Student: Which surface of the target does this minibinder cover? The target is a bacterial VRR-NUC domain-containing protein: MTMHAISLRDPRPVSEESIQRAVIQHLKLTAAPGVVYFHCPNGEARSKATGARLKAMGVRRGVADICLVLPSGRSAFLELKSAKGRPSDEQKAFAADVSKSGALYAVAASIDQALQILIEWGALNARKEAA

The starting binder has 83 residues: SIEGIAMLETENNRLEKFSFEGTFSPDKSKYSDDEIKDMVYVKLFDLLEKIIEENPDLPVKLSQGLLTIDGNKITFELYSLDQ

The predicted pose of the binder on its target:
Amino acid sequence: MTMHAISLRDPRPVSEESIQRAVIQHLKLTAAPGVVYFHCPNGEARSKATGARLKAMGVRRGVADICLVLPSGRSAFLELKSAKGRPSDEQKAFAADVSKSGALYAVAASIDQALQILIEWGALNARKEAA
Amino acid sequence: SIEGIAMLETENNRLEKFSFEGTFSPDKSKYSDDEIKDMVYVKLFDLLEKIIEENPDLPVKLSQGLLTIDGNKITFELYSLDQ
């Protein structure tokens, strides 16, 4: 048993990037066996020529921040927003398309919400209840 | 600032539990409960990641866990899955 006295200075309001990073940090430690998870980079600044090329290669705007394949083989998509974020039209279209195909889709506006969704989906190792 | 004690429990050179118990007293007029939780989550996950990186030979697989805030008191626990 090792104890660490901790002072974590100057917590600040959390960006969407920080939410995503924290959720990925949690997944690295707690993803259930057989879960595959990854992030699809999109929406980065680029030239018109680069954007046209990526679209021709099949890049799609509005893809969720975290993509998962669950142990059942079912696809799941988790969109992350800060408390002040709003979904774009492209994000709404993506959500509708994958939901129509039978995938799971959800939006989380906090780390706690994201973790609760992942638990509901069976994506994380269950905690043993100490009943 | 977030003040407290992080505790790592090891057995047979395996991480069996991570826990944090402490306090955080933010300006409650400026932040929602979810924003406060997120500030704590980010700091705790960065801390845990650093500890694991400093101990690369320590096997780690943990259960899911959620942050609990009661007033200004914080608790967070992740347990090992003993397989």

Tutor: Its first strand pairs with the target's N-terminal strand, its second helix lies across two target helices, and a loop reaches the target's C-terminal tail. The structures are computed, as are the binding outcomes drawn from them; nothing is measured. Each trial changes the best binder so far, the parent sequence.

Student: Is predicted binding better after E9I, or not?

Tutor: Not. It's far worse. Binder Glu9, on the first strand, rests against target Met1. With isoleucine the binder has no reliable placement, a loss that this small contact hardly explains.

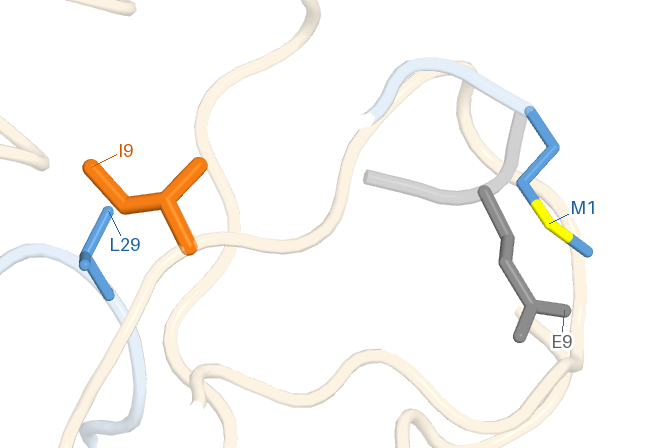
E9I is overlaid on the parent's pose near target Met1 and Leu29, with the old side chain gray, the new one orange and target residues blue. Only one of the repeated predictions is pictured each time, with dashes for its possible hydrogen bonds; only those that persist from model to model count as bonds in the text.

Student: Is the F45Y/Q64I variant a weaker or stronger partner?

Tutor: Weaker, by prediction. In the binder's second helix, Tyr45 gains a hydrogen bond to target His26 but loses phenylalanine's contact with Ala22. In the loop, Ile64 keeps the backbone pairing with target Asn125 but loses glutamine's hydrogen bonds to the backbone of Ala126 and Arg127. Either change could be responsible.

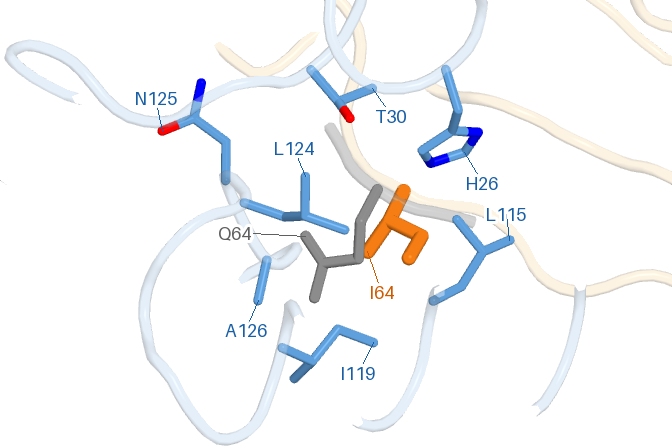
Q64I is shown with target His26, Leu115, Ile119 and Leu124 to Ala126.

Student: Can you tell me whether Y31M/Y41F/L47Y improves or worsens binding?

Tutor: It worsens predicted binding greatly, leaving no trustworthy pose. In the parent, binder Tyr31 touches target Pro13, binder Leu47 touches target Ile6, and binder Tyr41 lies against target Ile111 and Leu115 while hydrogen-bonding to Asp112. Phenylalanine lacks the hydroxyl for that bond, though its effect isn't isolated.

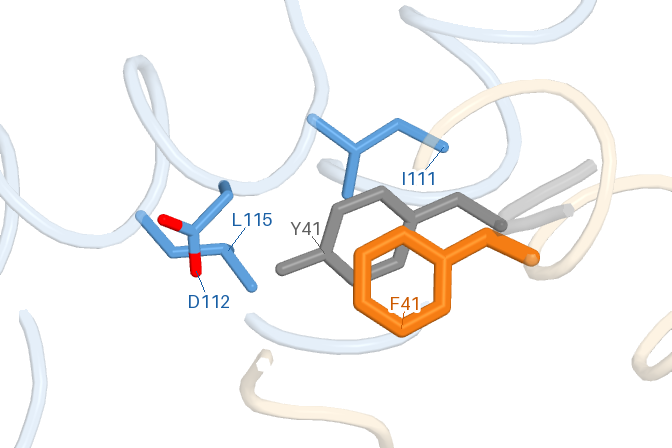
Y41F is shown with target Ile111, Asp112 and Leu115.

Student: Does M39S/E49Y/Q64L reduce the binder's affinity?

Tutor: Yes, modelled affinity decreases. In the second helix, Ser39 bonds to the backbone of target Arg12 but loses methionine's reach to Pro13, while binder Tyr49 extends beyond target Gln25 to Lys28 and Leu29. Binder Leu64, like isoleucine, gives up hydrogen bonds to the tail. Other helix contacts with target Leu8, Val14 and Ala22 also go, and the losses may outweigh the gains.

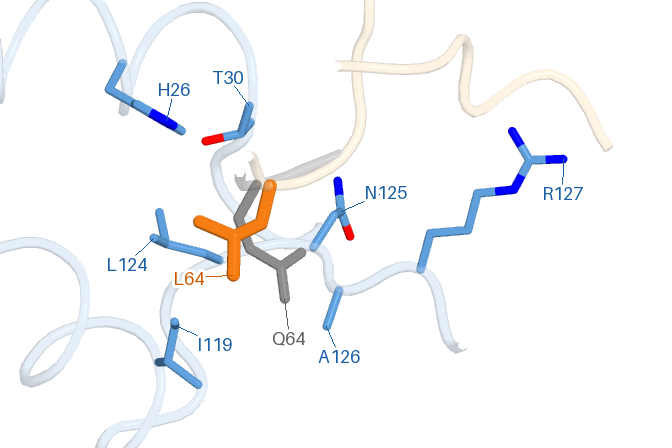
Q64L is shown with target Ile119 and Leu124 to Arg127.

Student: Is binding preserved, improved, or reduced following L8P?

Tutor: Improved, in the prediction, so this becomes the parent sequence. Binder Leu8 makes a backbone hydrogen bond with target Thr2; proline instead nestles against target Met1 and His4. That methionine also leaves binder Met7 and Glu9 for Thr10, Ile51 and Leu58. Proline often disrupts strand pairing, but here it may help the target's N-terminus tuck against nonpolar side chains.

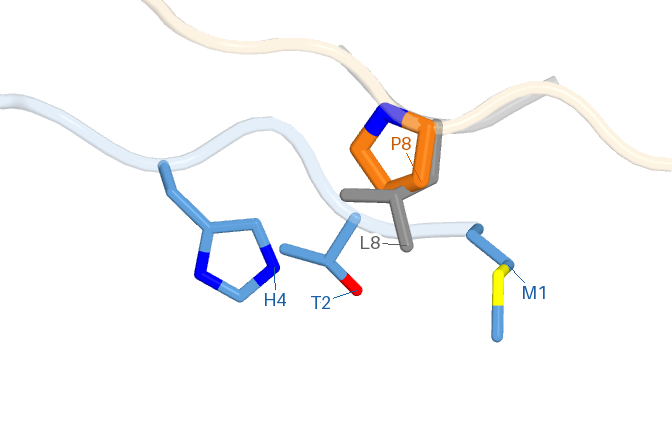
L8P is shown with target Met1, Thr2 and His4.

Student: Does K28L/Q64E/L81R favour binding or disfavour it?

Tutor: It favours computed binding, and all three changes carry forward. In the binder's first helix, Leu28 meets target Pro11, where lysine has no lasting contact. Binder Glu64 keeps the pairing with target Asn125 and adds hydrogen bonds to His26 and Thr30. Binder Arg81, in a loop, still touches target Asn125 and adds a bond to the backbone of Ala31. Any of these could contribute.

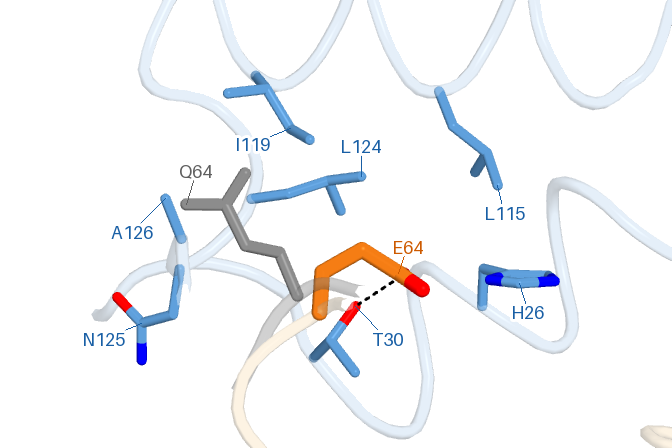
Q64E is shown with target His26, Thr30, Leu115, Leu124 and Asn125.

Student: Is binding better after V42I, or not?

Tutor: Not better; it's predicted to be about unchanged, so the parent sequence stays. Binder Val42, in the second helix, only grazes the target. The larger isoleucine sits more snugly against target Val14, Ser18 and Ile111, without evident benefit.

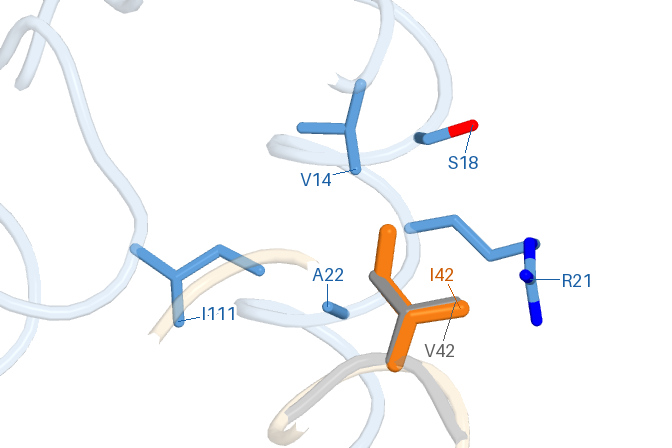
V42I is shown with target Val14, Ser18, Arg21, Ala22 and Ile111.

Student: Is the E21D/K61N variant a weaker or stronger partner?

Tutor: Apparently neither, as modelled, and it isn't kept. Binder positions 21, on the second strand, and 61, in a loop, make no consistent target contact on either side of this comparison, which may explain their tolerance.

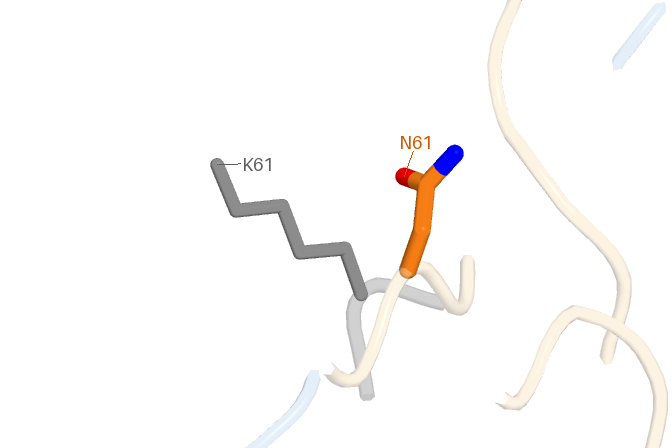
K61N is shown with no target residue near enough to draw.

Student: Does L44I/L47I/L62E improve or worsen binding?

Tutor: It worsens it sharply in the prediction. Binder position 44 still skims target Ile6, and binder Ile47 touches that residue as well as target His4. In the loop, Glu62 remains only lightly against target Leu29. A charge beside that leucine may be costly, as may beta-branched residues in the helix, but the contacts don't settle it.

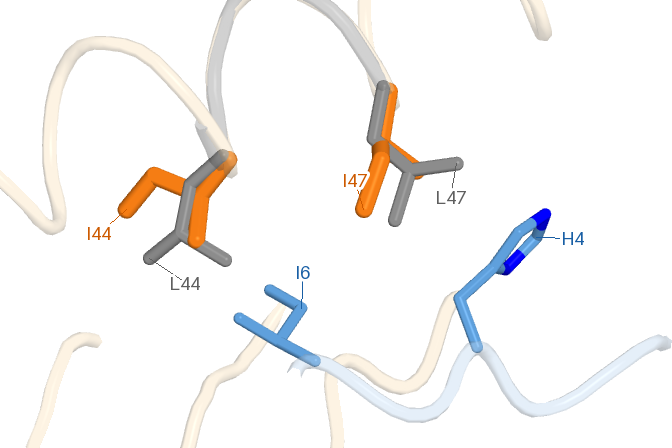
L44I and L47I are shown with target His4 and Ile6.

Student: Does K43V reduce affinity?

Tutor: Yes, expected affinity falls steeply, and no dependable complex emerges. Binder Lys43 reaches from the second helix to target Ile6 and Leu8. Lysine's long hydrocarbon stem can serve as a nonpolar surface, and valine is probably too short to replace it.

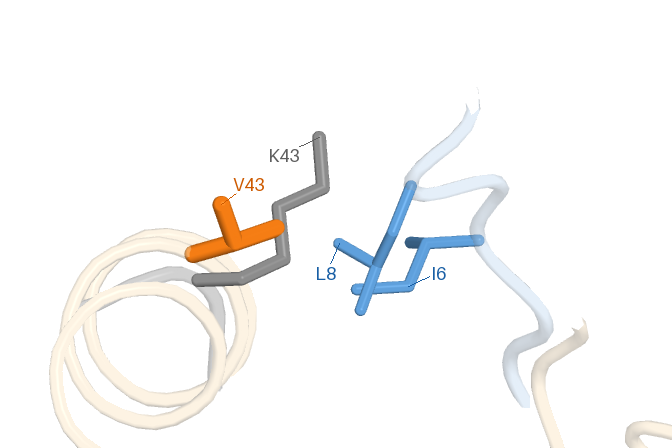
K43V is shown with target Ile6 and Leu8.

Student: Is binding preserved, improved, or reduced following Y31F/L47D?

Tutor: Greatly reduced, by prediction. In a binder loop, Phe31 keeps tyrosine's contact with target Pro13 and adds Pro11. Binder Asp47 loses leucine's contact with target His4 and only brushes Ile6. A short, charged side chain by that nonpolar residue is a plausible cause, though it isn't tested alone.

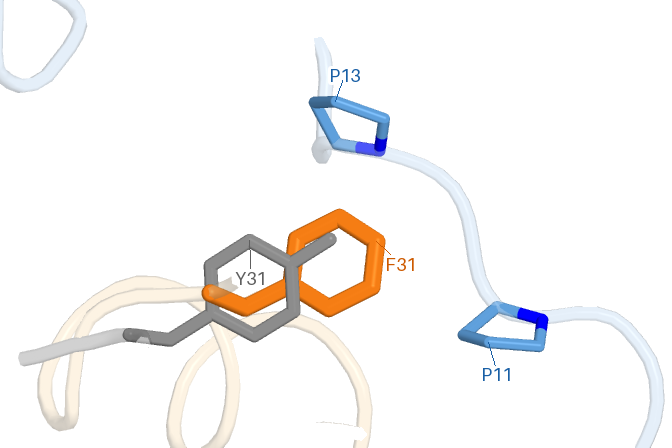
Y31F is shown with target Pro11 and Pro13.

Student: Does I2L/L66V favour binding or disfavour it?

Tutor: It disfavours modelled binding. Binder Leu2 preserves strand pairing with target Leu8 but loses isoleucine's contact with Pro11. In the binder loop, Leu66 covers target Leu115, Gln116 and Ile119, whereas valine makes no stable contact. Both changes remove nonpolar packing, which may account for the decline.

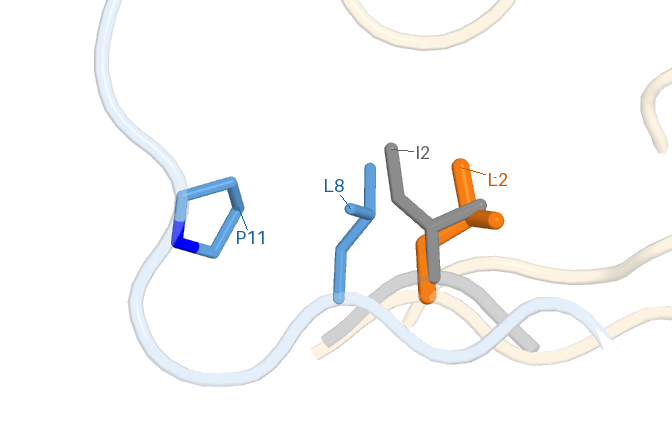
I2L is shown with target Leu8 and Pro11.

Student: Is binding better after I2W/P8A/I51V, or not?

Tutor: Not. It's predicted to be far worse. Binder Trp2 trades target Pro11 for Ile6. Binder Ala8 restores the backbone bond to target Thr2 but leaves His4, which binder position 51 also scarcely reaches once shortened to valine. Binder Glu3 loses its bond to target Ser7, suggesting a poorer fit along the strand.

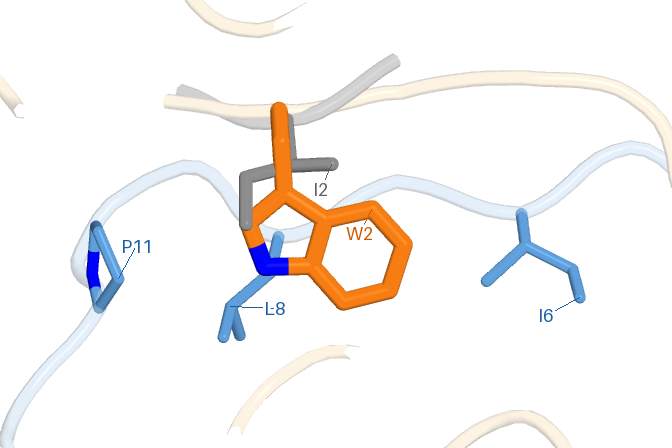
I2W is shown with target Ile6, Leu8 and Pro11.

Student: Is the D34S/L47V/L66F variant a weaker or stronger partner?

Tutor: Weaker, the prediction suggests. In the binder's second helix, Ser34 removes a negative charge near target Asp112 but sacrifices a hydrogen bond to Gln113. Binder Val47 still meets target His4, and binder Phe66 exchanges target Gln116 for Asp112. Any relief from repulsion seems insufficient to offset the rest.

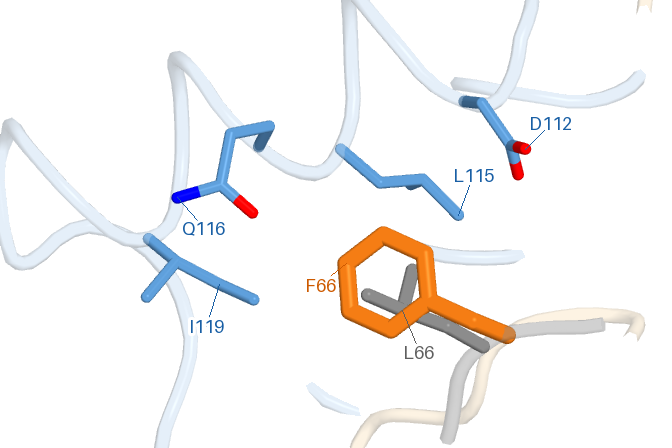
L66F is shown with target Asp112, Leu115, Gln116 and Ile119.

Student: Can you tell me whether D38H improves or worsens binding?

Tutor: It worsens computed binding severely, with no convincing pose. Binder Asp38, in the second helix, fits against target Val14 and Ser110 and bonds to the backbone of Ile111. A small carboxylate suits the exposed amide groups at the start of that target helix; bulkier, mostly neutral histidine probably cannot cap it as well.

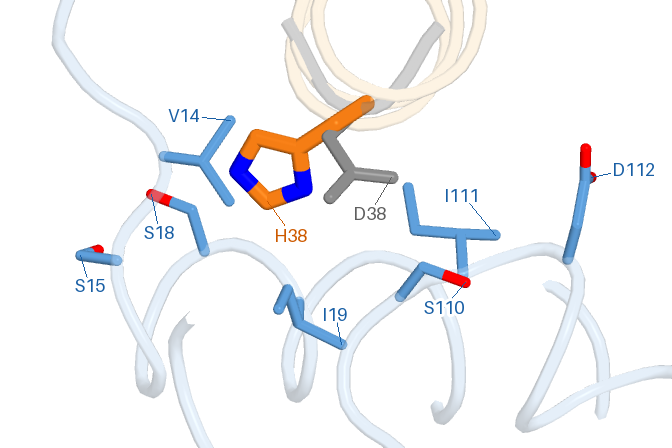
D38H is shown with target Val14, Ser18 and Ser110 to Asp112.

Student: Does E3Q/K37I/F45Y reduce affinity?

Tutor: Yes, predicted affinity drops a long way, and the binder's placement becomes uncertain. In the parent, binder Glu3 bonds to target Ser7, binder Lys37 forms a salt bridge with target Asp112, and binder Phe45 lies on target Gln25, His26 and Leu29. Isoleucine cannot make that bridge, but the other changes may share the blame.

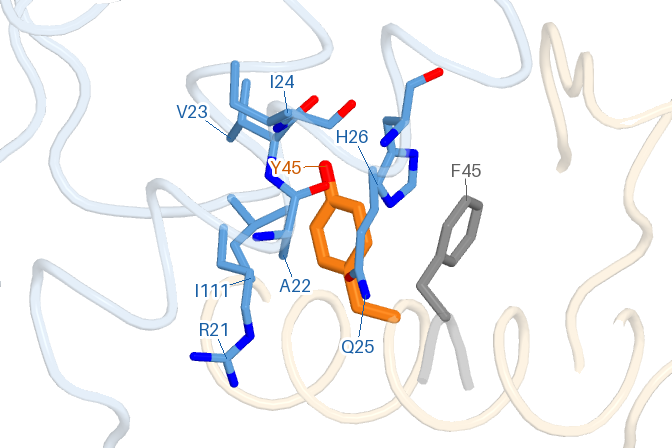
F45Y is overlaid on the parent's pose near target Ala22, Gln25 and His26.

Student: Is binding preserved, improved, or reduced following E35M/L62F?

Tutor: Much reduced, as computed. Binder position 35, in the second helix, has only glancing contacts with either residue. Binder Phe62 presses on target Leu29 more than leucine does, while binder Ile2 loses target Pro11. These shifts don't readily explain so large a drop.

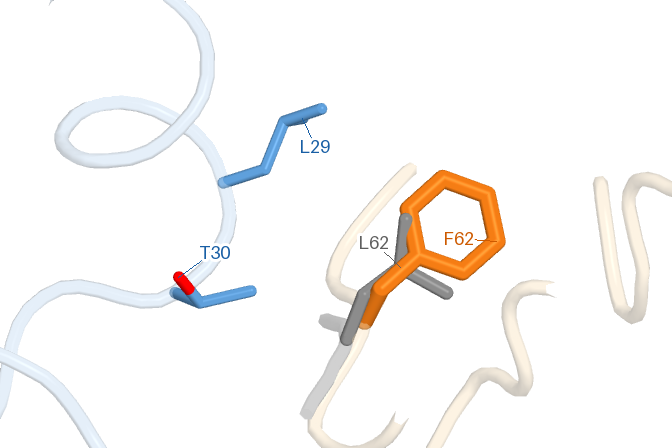
L62F is shown with target Leu29 and Thr30.

Student: Does L78Q/S80A favour binding or disfavour it?

Tutor: It favours predicted binding, and both changes are kept. Neither original residue touches the target consistently. Gln78, on the binder's fourth strand, just brushes target His26 and Thr30, while binder Ala80, in a loop, still lacks a lasting contact. The benefit may be indirect: binder Asp38 gains a bond to the backbone of target Asp112, and binder Phe45 and Val60 reach target Leu115 and Leu29, respectively.

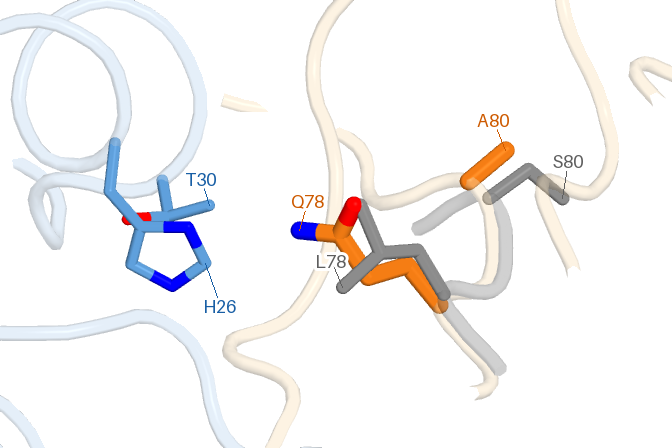
L78Q and S80A are shown with target His26 and Thr30.

Student: Which design comes out best overall?

Tutor: The one carrying L8P/K28L/Q64E/L78Q/S80A/L81R, which has a confidently modelled interface and is predicted to bind far better than the start: SIEGIAMPETENNRLEKFSFEGTFSPDLSKYSDDEIKDMVYVKLFDLLEKIIEENPDLPVKLSEGLLTIDGNKITFEQYARDQ

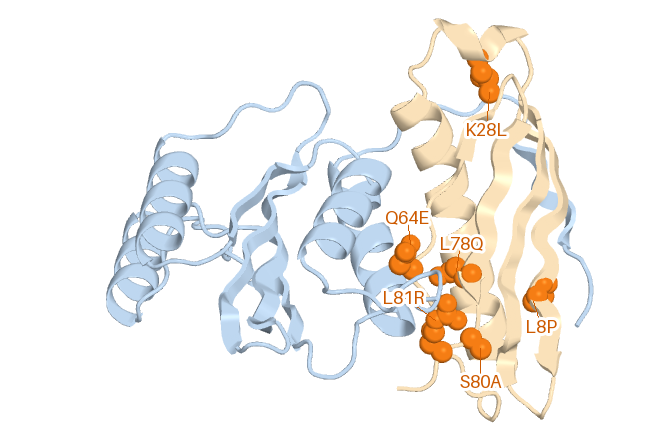
The final complex is shown with the target pale blue, the binder pale orange and side chains that differ from the start as orange spheres.

Student: What does this target want from a binder?

Tutor: The predictions favour a strand whose positions 2, 4 and 6 pair with target Leu8, Ile6 and His4, followed by proline at binder position 8. Nonpolar binder residues Ile2, Leu28 and Met39 gather around target Pro11.

Along the binder's second helix, they favour Asp38 to cap the target helix and a long side chain at 43, both supported by single changes. Evidence from combined changes suggests keeping Lys37 and Tyr41 for target Asp112, along with binder Phe45 and Leu47 for packing.

In the binder loop, they favour leucines at 62 and 66 and a polar residue at 64. In the final model, Glu64 bonds to the target's tail rather than His26 and Thr30, so its exact partners are uncertain.

They argue against isoleucine at binder position 9, shortening side chains that reach nonpolar patches, and replacing hydrogen-bonding groups at the interface with hydrocarbon.